Engineer: The surface this nanobody covers on MJ0141, a putative protein adenylyltransferase from Euryarchaeota, takes in a helix face, the loop after it and a separate acidic loop.

The target sequence is: MEIIEIIKEFKKDISTILKDKLDRVILFGSYARGDYDEESDVDVLILVKEMPTLKEKQKIIKIASRYSLKYDILISPIIYKKTIKTSFIDEVENYGVEV

The starting nanobody is: QVQLVESGGGLVQAGGSLRLSCTASGRTSSIWLVAWFRQAPGKERDRVSAILLLLGVTWYHDSVKGRFTISRDNAKNTVYLQMNSLKPEDTAVYYCAAKALEGSRNLRRMDYWGQGTQVTVSS

The two are predicted to dock like this:
Amino acid sequence: MEIIEIIKEFKKDISTILKDKLDRVILFGSYARGDYDEESDVDVLILVKEMPTLKEKQKIIKIASRYSLKYDILISPIIYKKTIKTSFIDEVENYGVEV
Amino acid sequence: QVQLVESGGGLVQAGGSLRLSCTASGRTSSIWLVAWFRQAPGKERDRVSAILLLLGVTWYHDSVKGRFTISRDNAKNTVYLQMNSLKPEDTAVYYCAAKALEGSRNLRRMDYWGQGTQVTVSS
């Protein structure tokens, strides 16, 4: 199964936790550029309208861990409120792969 | 360094149960994932189950789902594999393996391996 399809499934699962808080899910880093290797994490930016609670964050991390074990990849989720403006966020929004 | 020692293997009739133990010693504080693998004669080594020690997230190969349960006792540095409803097809050498924080980020590559324990299921 290709990485984009895996991250689409991941997005569906986390949307049941985040519901209306979820804005976008963006694949970035080496997997988005295509220059990953066997040591690369799968970097995933999760943009939210409101920050999740600690319990919601724990559920998201557990979901990411299940996908990581199932597909032999290391999913590295990062959650940011969509209103935060940094050069990092701008780069991911402009050059990442939205799922 | 981390050493892993398996125990609890043996001969059992089909339908029976066994519990395997994997005890870690050495610099165990860096271990974050423990997995059980098995290798039958003439076959490749396959991952049977895994557990993340901190989060308790578990994984099972489809061939053992519902029959095997992985668990941990962090105070004893021990991971267990409870094997129920055993079938002759479960016959294999079972290996405990672990990943450390300082090791490879490739989940297919375990950093430490035990020497294995034989499980034989007779019909």

Analyst: Every structure here is modelled, and every binding outcome is a prediction drawn from those models, with nothing measured. Numbering is sequential along each chain and follows no antibody scheme. Each design is compared with the parent sequence, meaning the best one so far.

Engineer: Binder S104, in CDR3, hydrogen-bonds to target E39. What happens to binding with S104G?

Analyst: It is predicted to stay level. Glycine only grazes E39, which suggests the serine's hydrogen bond contributes little. The parent sequence keeps serine.

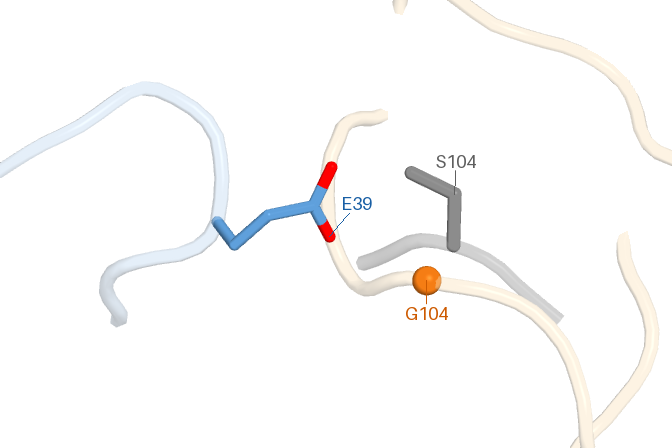
S104G beside target E39, with the old side chain gray, the new one orange and target residues blue. These views use one predicted model apiece and draw its polar contacts as dashes; the description keeps to bonds found in a majority of the models.

Engineer: Does S104R, replacing that same partner of E39, do anything to binding?

Analyst: Yes, it weakens predicted binding. Arginine forms a salt bridge with E39, and binder N106 gains a backbone hydrogen bond to it, but binder R109 loses its salt bridge to target E38. That trade may be unfavorable.

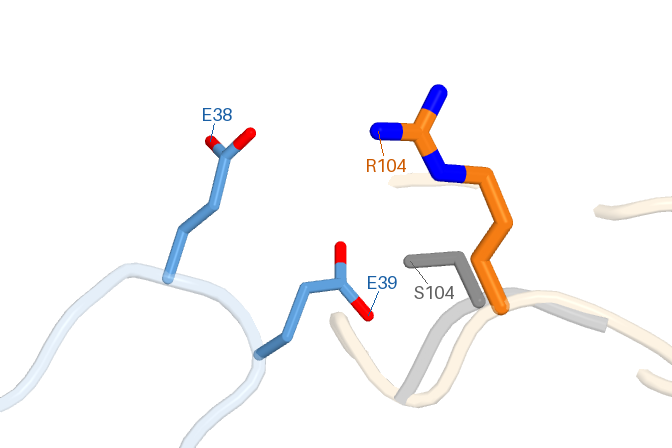
S104R with target E38 and E39.

Engineer: Binder V57, in CDR2, rests against K62, S65 and R66 on the target helix. Does the V57P design hold on any differently?

Analyst: Yes, its predicted hold is far weaker. No reliable pose emerges, so contacts can't explain it. Proline restricts the backbone and removes an amide hydrogen, which could distort CDR2.

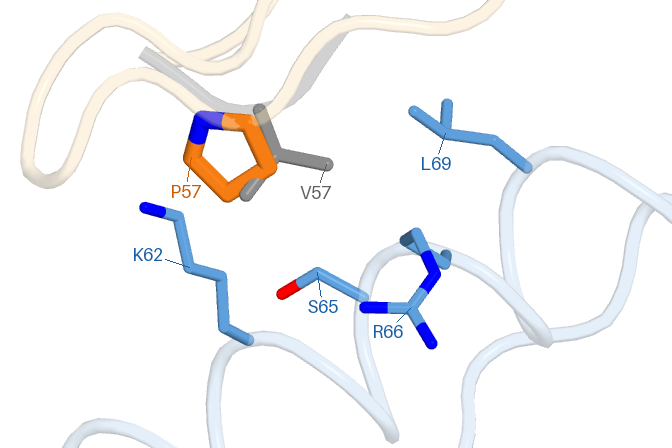
V57P with target K62, S65, R66 and L69.

Engineer: Binder L107, in CDR3, nestles against target S68, D72, I73 and L74. How does L107F alter recognition?

Analyst: Predicted recognition worsens sharply, and the binder's placement becomes uncertain. A rigid aromatic ring may not fit where leucine does.

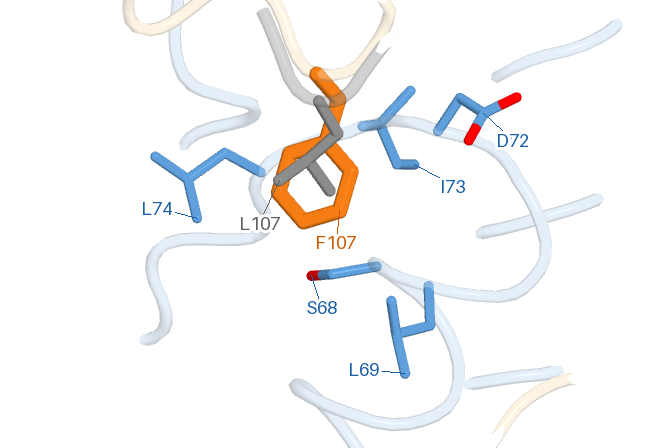
L107F with target S68, L69, D72, I73 and L74.

Engineer: Does L107Y, at that same junction of target helix and loop, lose or gain affinity?

Analyst: It loses a great deal of predicted affinity, again with no dependable pose. Adding a hydroxyl offers no rescue, consistent with the ring being the problem.

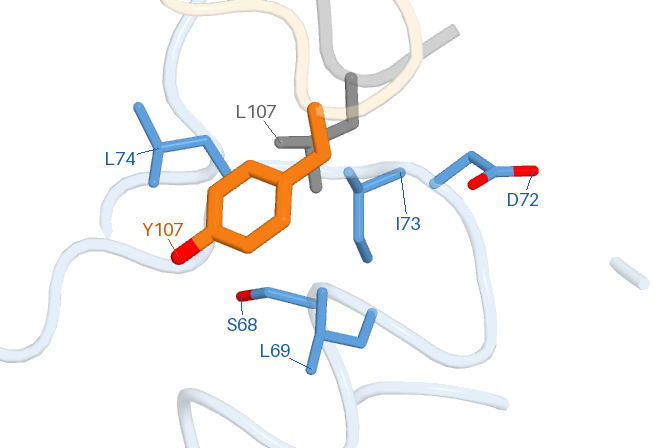
L107Y with target S68, L69, D72, I73 and L74.

Engineer: Back at binder V57, lying against the target helix, is there any benefit from V57Q?

Analyst: None; it is a large predicted liability. The model leaves the complex unresolved, but a longer, polar side chain may be a poor substitute for compact valine.

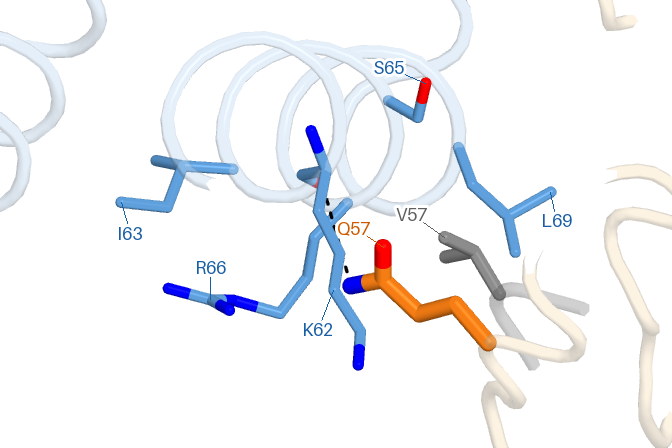
V57Q with target K62, I63, S65, R66 and L69.

Engineer: Binder L107 touches the target's acidic D72 as well as I73 and L74. What happens with L107K?

Analyst: Binding is expected to deteriorate severely. There is no trustworthy pose to inspect, though burying a charge beside hydrophobic residues could cost more than pairing with D72 returns.

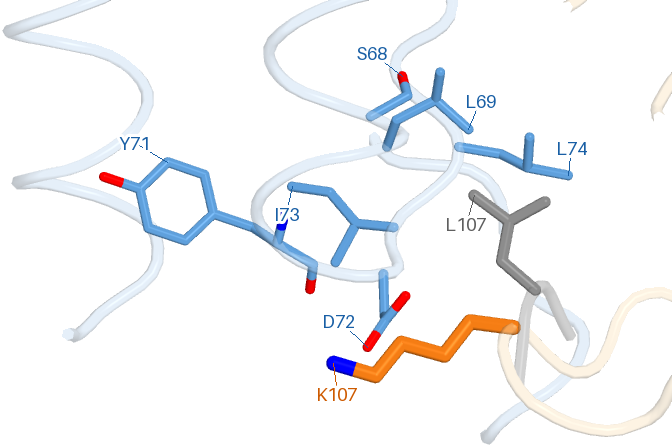
L107K laid onto the earlier design's pose, with target S68, L69, Y71, D72, I73 and L74.

Engineer: Binder L52, in CDR2, leans on target L69. Does L52D do anything to binding?

Analyst: Yes, it greatly strengthens predicted binding. Aspartate hydrogen-bonds to target S65, binder L33 in CDR1 now meets L69, and binder L55 settles against target I61 and K62. The short polar side chain seems to add an anchor while letting its neighbors seat on the helix. L52D joins the parent sequence.

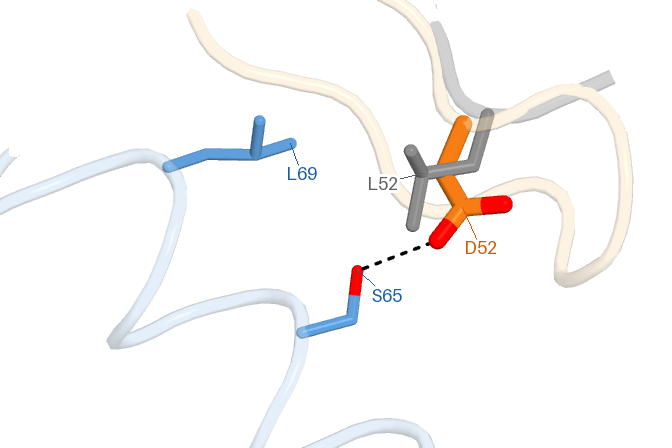
L52D with target S65 and L69.

Engineer: On that background, L107M replaces the leucine touching target S68, D72, I73 and L74. Does the binder hold on any differently?

Analyst: Yes, it is predicted to hold on better. Methionine keeps D72, I73 and L74 and gives up S68. Being both flexible and nonpolar, it may adapt to this patch in a way the rings and lysine cannot. L107M is carried forward with L52D.

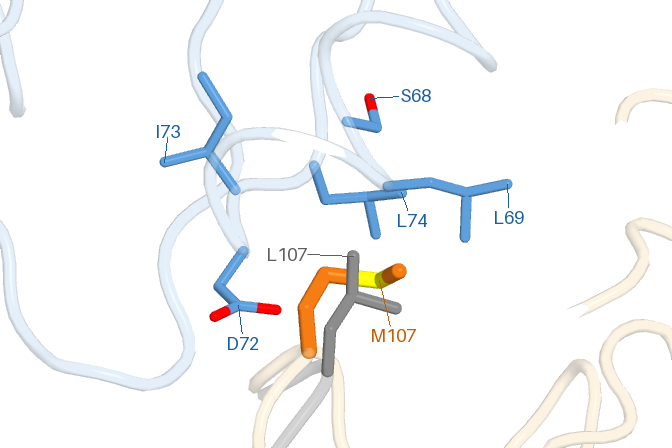
L107M with target S68, L69, D72, I73 and L74.

Engineer: Binder V57 still contacts target K62, S65 and R66. How does V57Q alter recognition in this parent sequence?

Analyst: Modelled recognition is again far worse. Glutamine reaches K62 and S65 but loses R66, supporting the idea that valine's shape suits this stretch of helix.

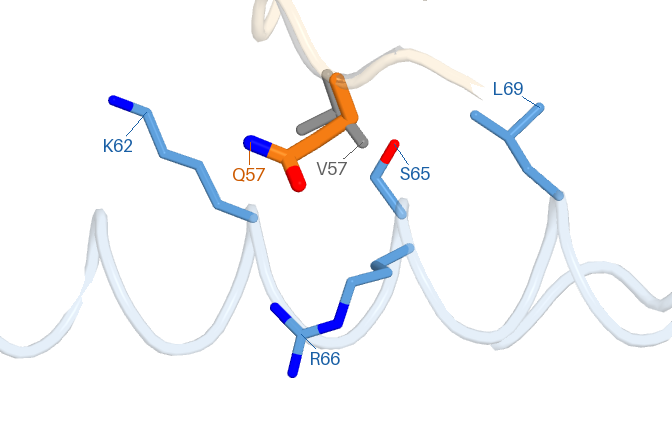
V57Q with target K62, S65, R66 and L69.

Engineer: V57G removes the side chain making those helix contacts. Does that design lose or gain affinity?

Analyst: It loses heavily in predicted affinity. Glycine's backbone hydrogen-bonds to target S65, and binder L55 shifts from target K62 to S65. Apparently neither makes up for valine's packing.

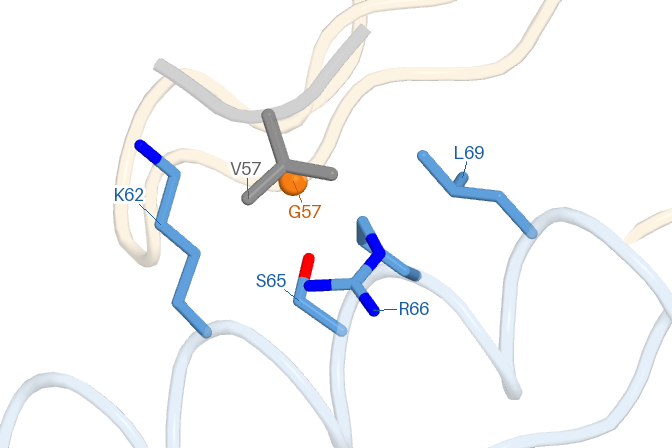
V57G with target K62, S65, R66 and L69.

Engineer: Binder R105, in CDR3, forms a salt bridge with target D41, lies against E39 and L74, and hydrogen-bonds to E39 through its backbone. Any benefit from R105D?

Analyst: None; the predicted penalty is large. The binder adopts a different pose, with aspartate pairing with target K57 and touching target I79. Repulsion from the acidic loop plausibly disfavors the original arrangement.

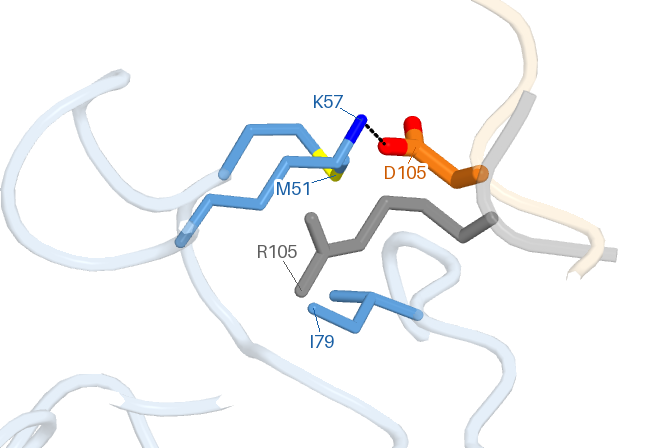
R105D with target M51, K57 and I79, the old binder laid onto the new pose.

Engineer: Binder R108, also in CDR3, sits against target D72. What happens to binding with R108S?

Analyst: Predicted binding deteriorates. Serine scarcely reaches D72. Arginine's length, and perhaps its charge near that acid, appears useful even without a modelled salt bridge.

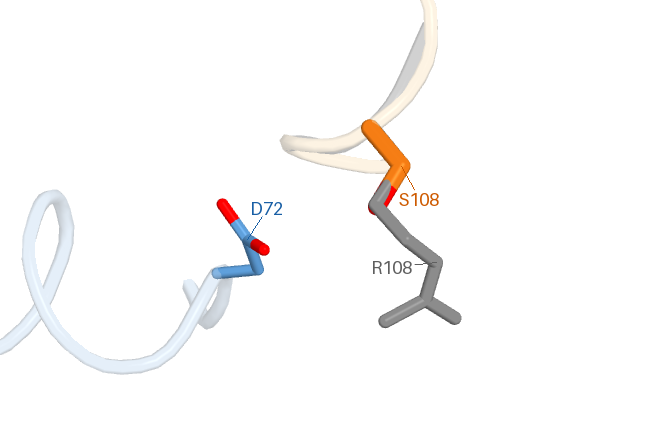
R108S with target D72.

Engineer: Binder L55, in CDR2, touches target I61 and K62. Does L55E do anything at all?

Analyst: Not really; the prediction is neutral. Glutamate lies against I61 and S65 and makes no salt bridge with K62, so it may simply exchange comparable contacts. The parent sequence is unchanged.

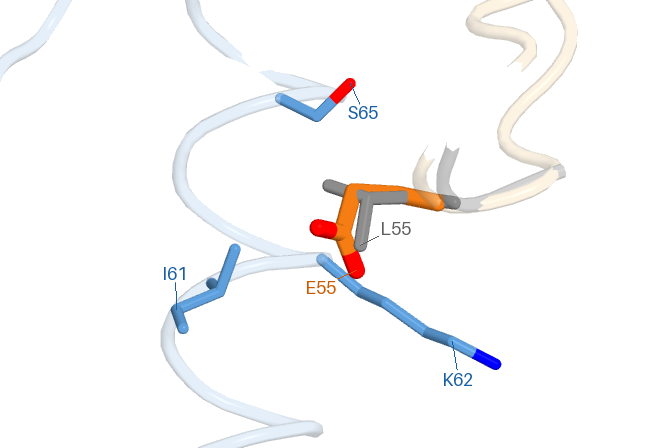
L55E with target I61, K62 and S65.

Engineer: If R105K replaces the arginine engaging target E39, D41 and L74, does the binder hold on any differently?

Analyst: Its expected hold is about the same. Lysine preserves the D41 salt bridge, the backbone hydrogen bond and the packing. Set beside R105D, this suggests positive charge matters more than which residue supplies it. Arginine stays.

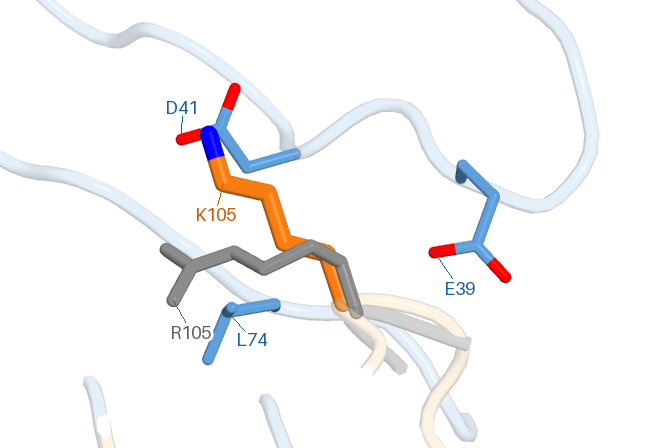
R105K with target E39, D41 and L74.

Engineer: Binder D52 hydrogen-bonds to target S65. How does D52Y alter recognition?

Analyst: Computed recognition worsens. Tyrosine hydrogen-bonds to the S65 backbone and presses against S65 and L69, while binder A50 and M107 also pick up L69. These added contacts don't explain the decline, though short aspartate may seat better than either tyrosine or leucine.

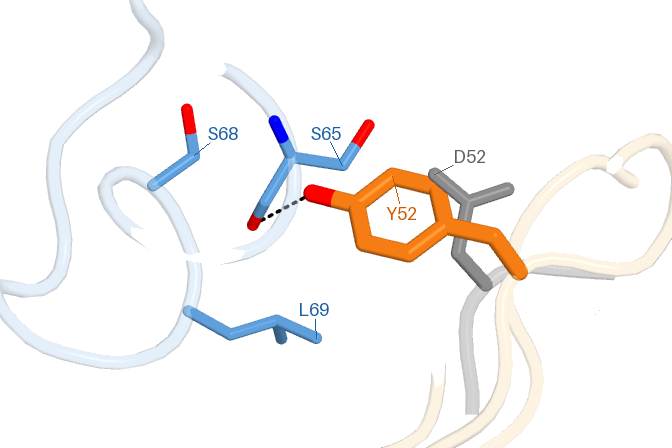
D52Y with target S65, S68 and L69.

Engineer: Binder N106, in CDR3, rests on target E38. Does N106Q lose or gain affinity relative to the parent sequence?

Analyst: It loses predicted affinity. Glutamine keeps E38 and adds a hydrogen bond to E39, and binder M107 gains contact with target L69. Nothing in those contacts accounts for the loss.

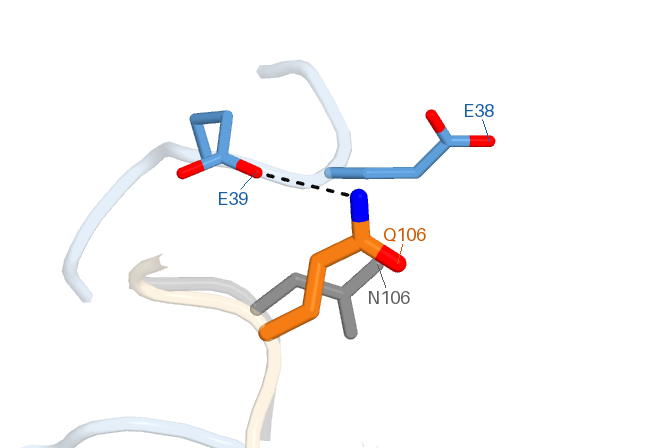
N106Q with target E38 and E39.

Engineer: Returning to binder L55, against target I61 and K62, is there any benefit from L55A?

Analyst: Yes, a predicted benefit. Alanine gives up leucine's packing, and its backbone hydrogen-bonds to K62. A side chain smaller than leucine or glutamate may let the backbone approach the helix. This change is kept.

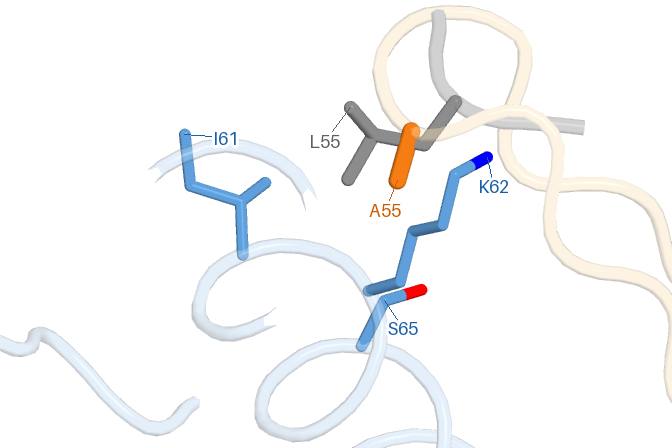
L55A with target I61, K62 and S65.

Engineer: Which design comes out best overall?

Analyst: L52D+L55A+L107M. It is predicted to bind far better than the starting nanobody, and its interface is modelled with confidence.

Its sequence is: QVQLVESGGGLVQAGGSLRLSCTASGRTSSIWLVAWFRQAPGKERDRVSAIDLLAGVTWYHDSVKGRFTISRDNAKNTVYLQMNSLKPEDTAVYYCAAKALEGSRNMRRMDYWGQGTQVTVSS

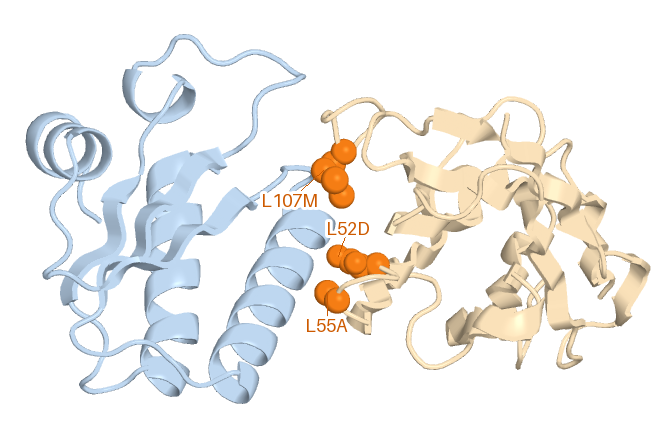
The whole final complex, with the target pale blue, the binder pale orange and the side chains of L52D+L55A+L107M as orange spheres.

Engineer: What does this target want from a binder?

Analyst: Along the target helix, the predictions favor compact CDR2 side chains: aspartate at 52 to hydrogen-bond with target S65, alanine at 55 with its backbone reaching K62, and valine at 57 against K62, S65 and R66. Binder L33 and W59 cover target L69, while framework R47 bonds to the L69 backbone and pairs with D72, though no change tests those binder residues.

On the target loop from D72 to L74, they favor flexible, nonpolar methionine at binder 107, with arginine at 108. At the acidic loop, they favor arginine or lysine at binder 105 facing target D41, asparagine at 106, and probably an intact salt bridge from binder R109 to target E38. Serine or glycine serves at 104.

The binder changes most strongly disfavored are proline, glutamine or glycine at 57, phenylalanine, tyrosine or lysine at 107, and aspartate at 105. The predictions also advise against serine at 108, arginine at 104, tyrosine at 52 and glutamine at 106, even though the last three make new contacts.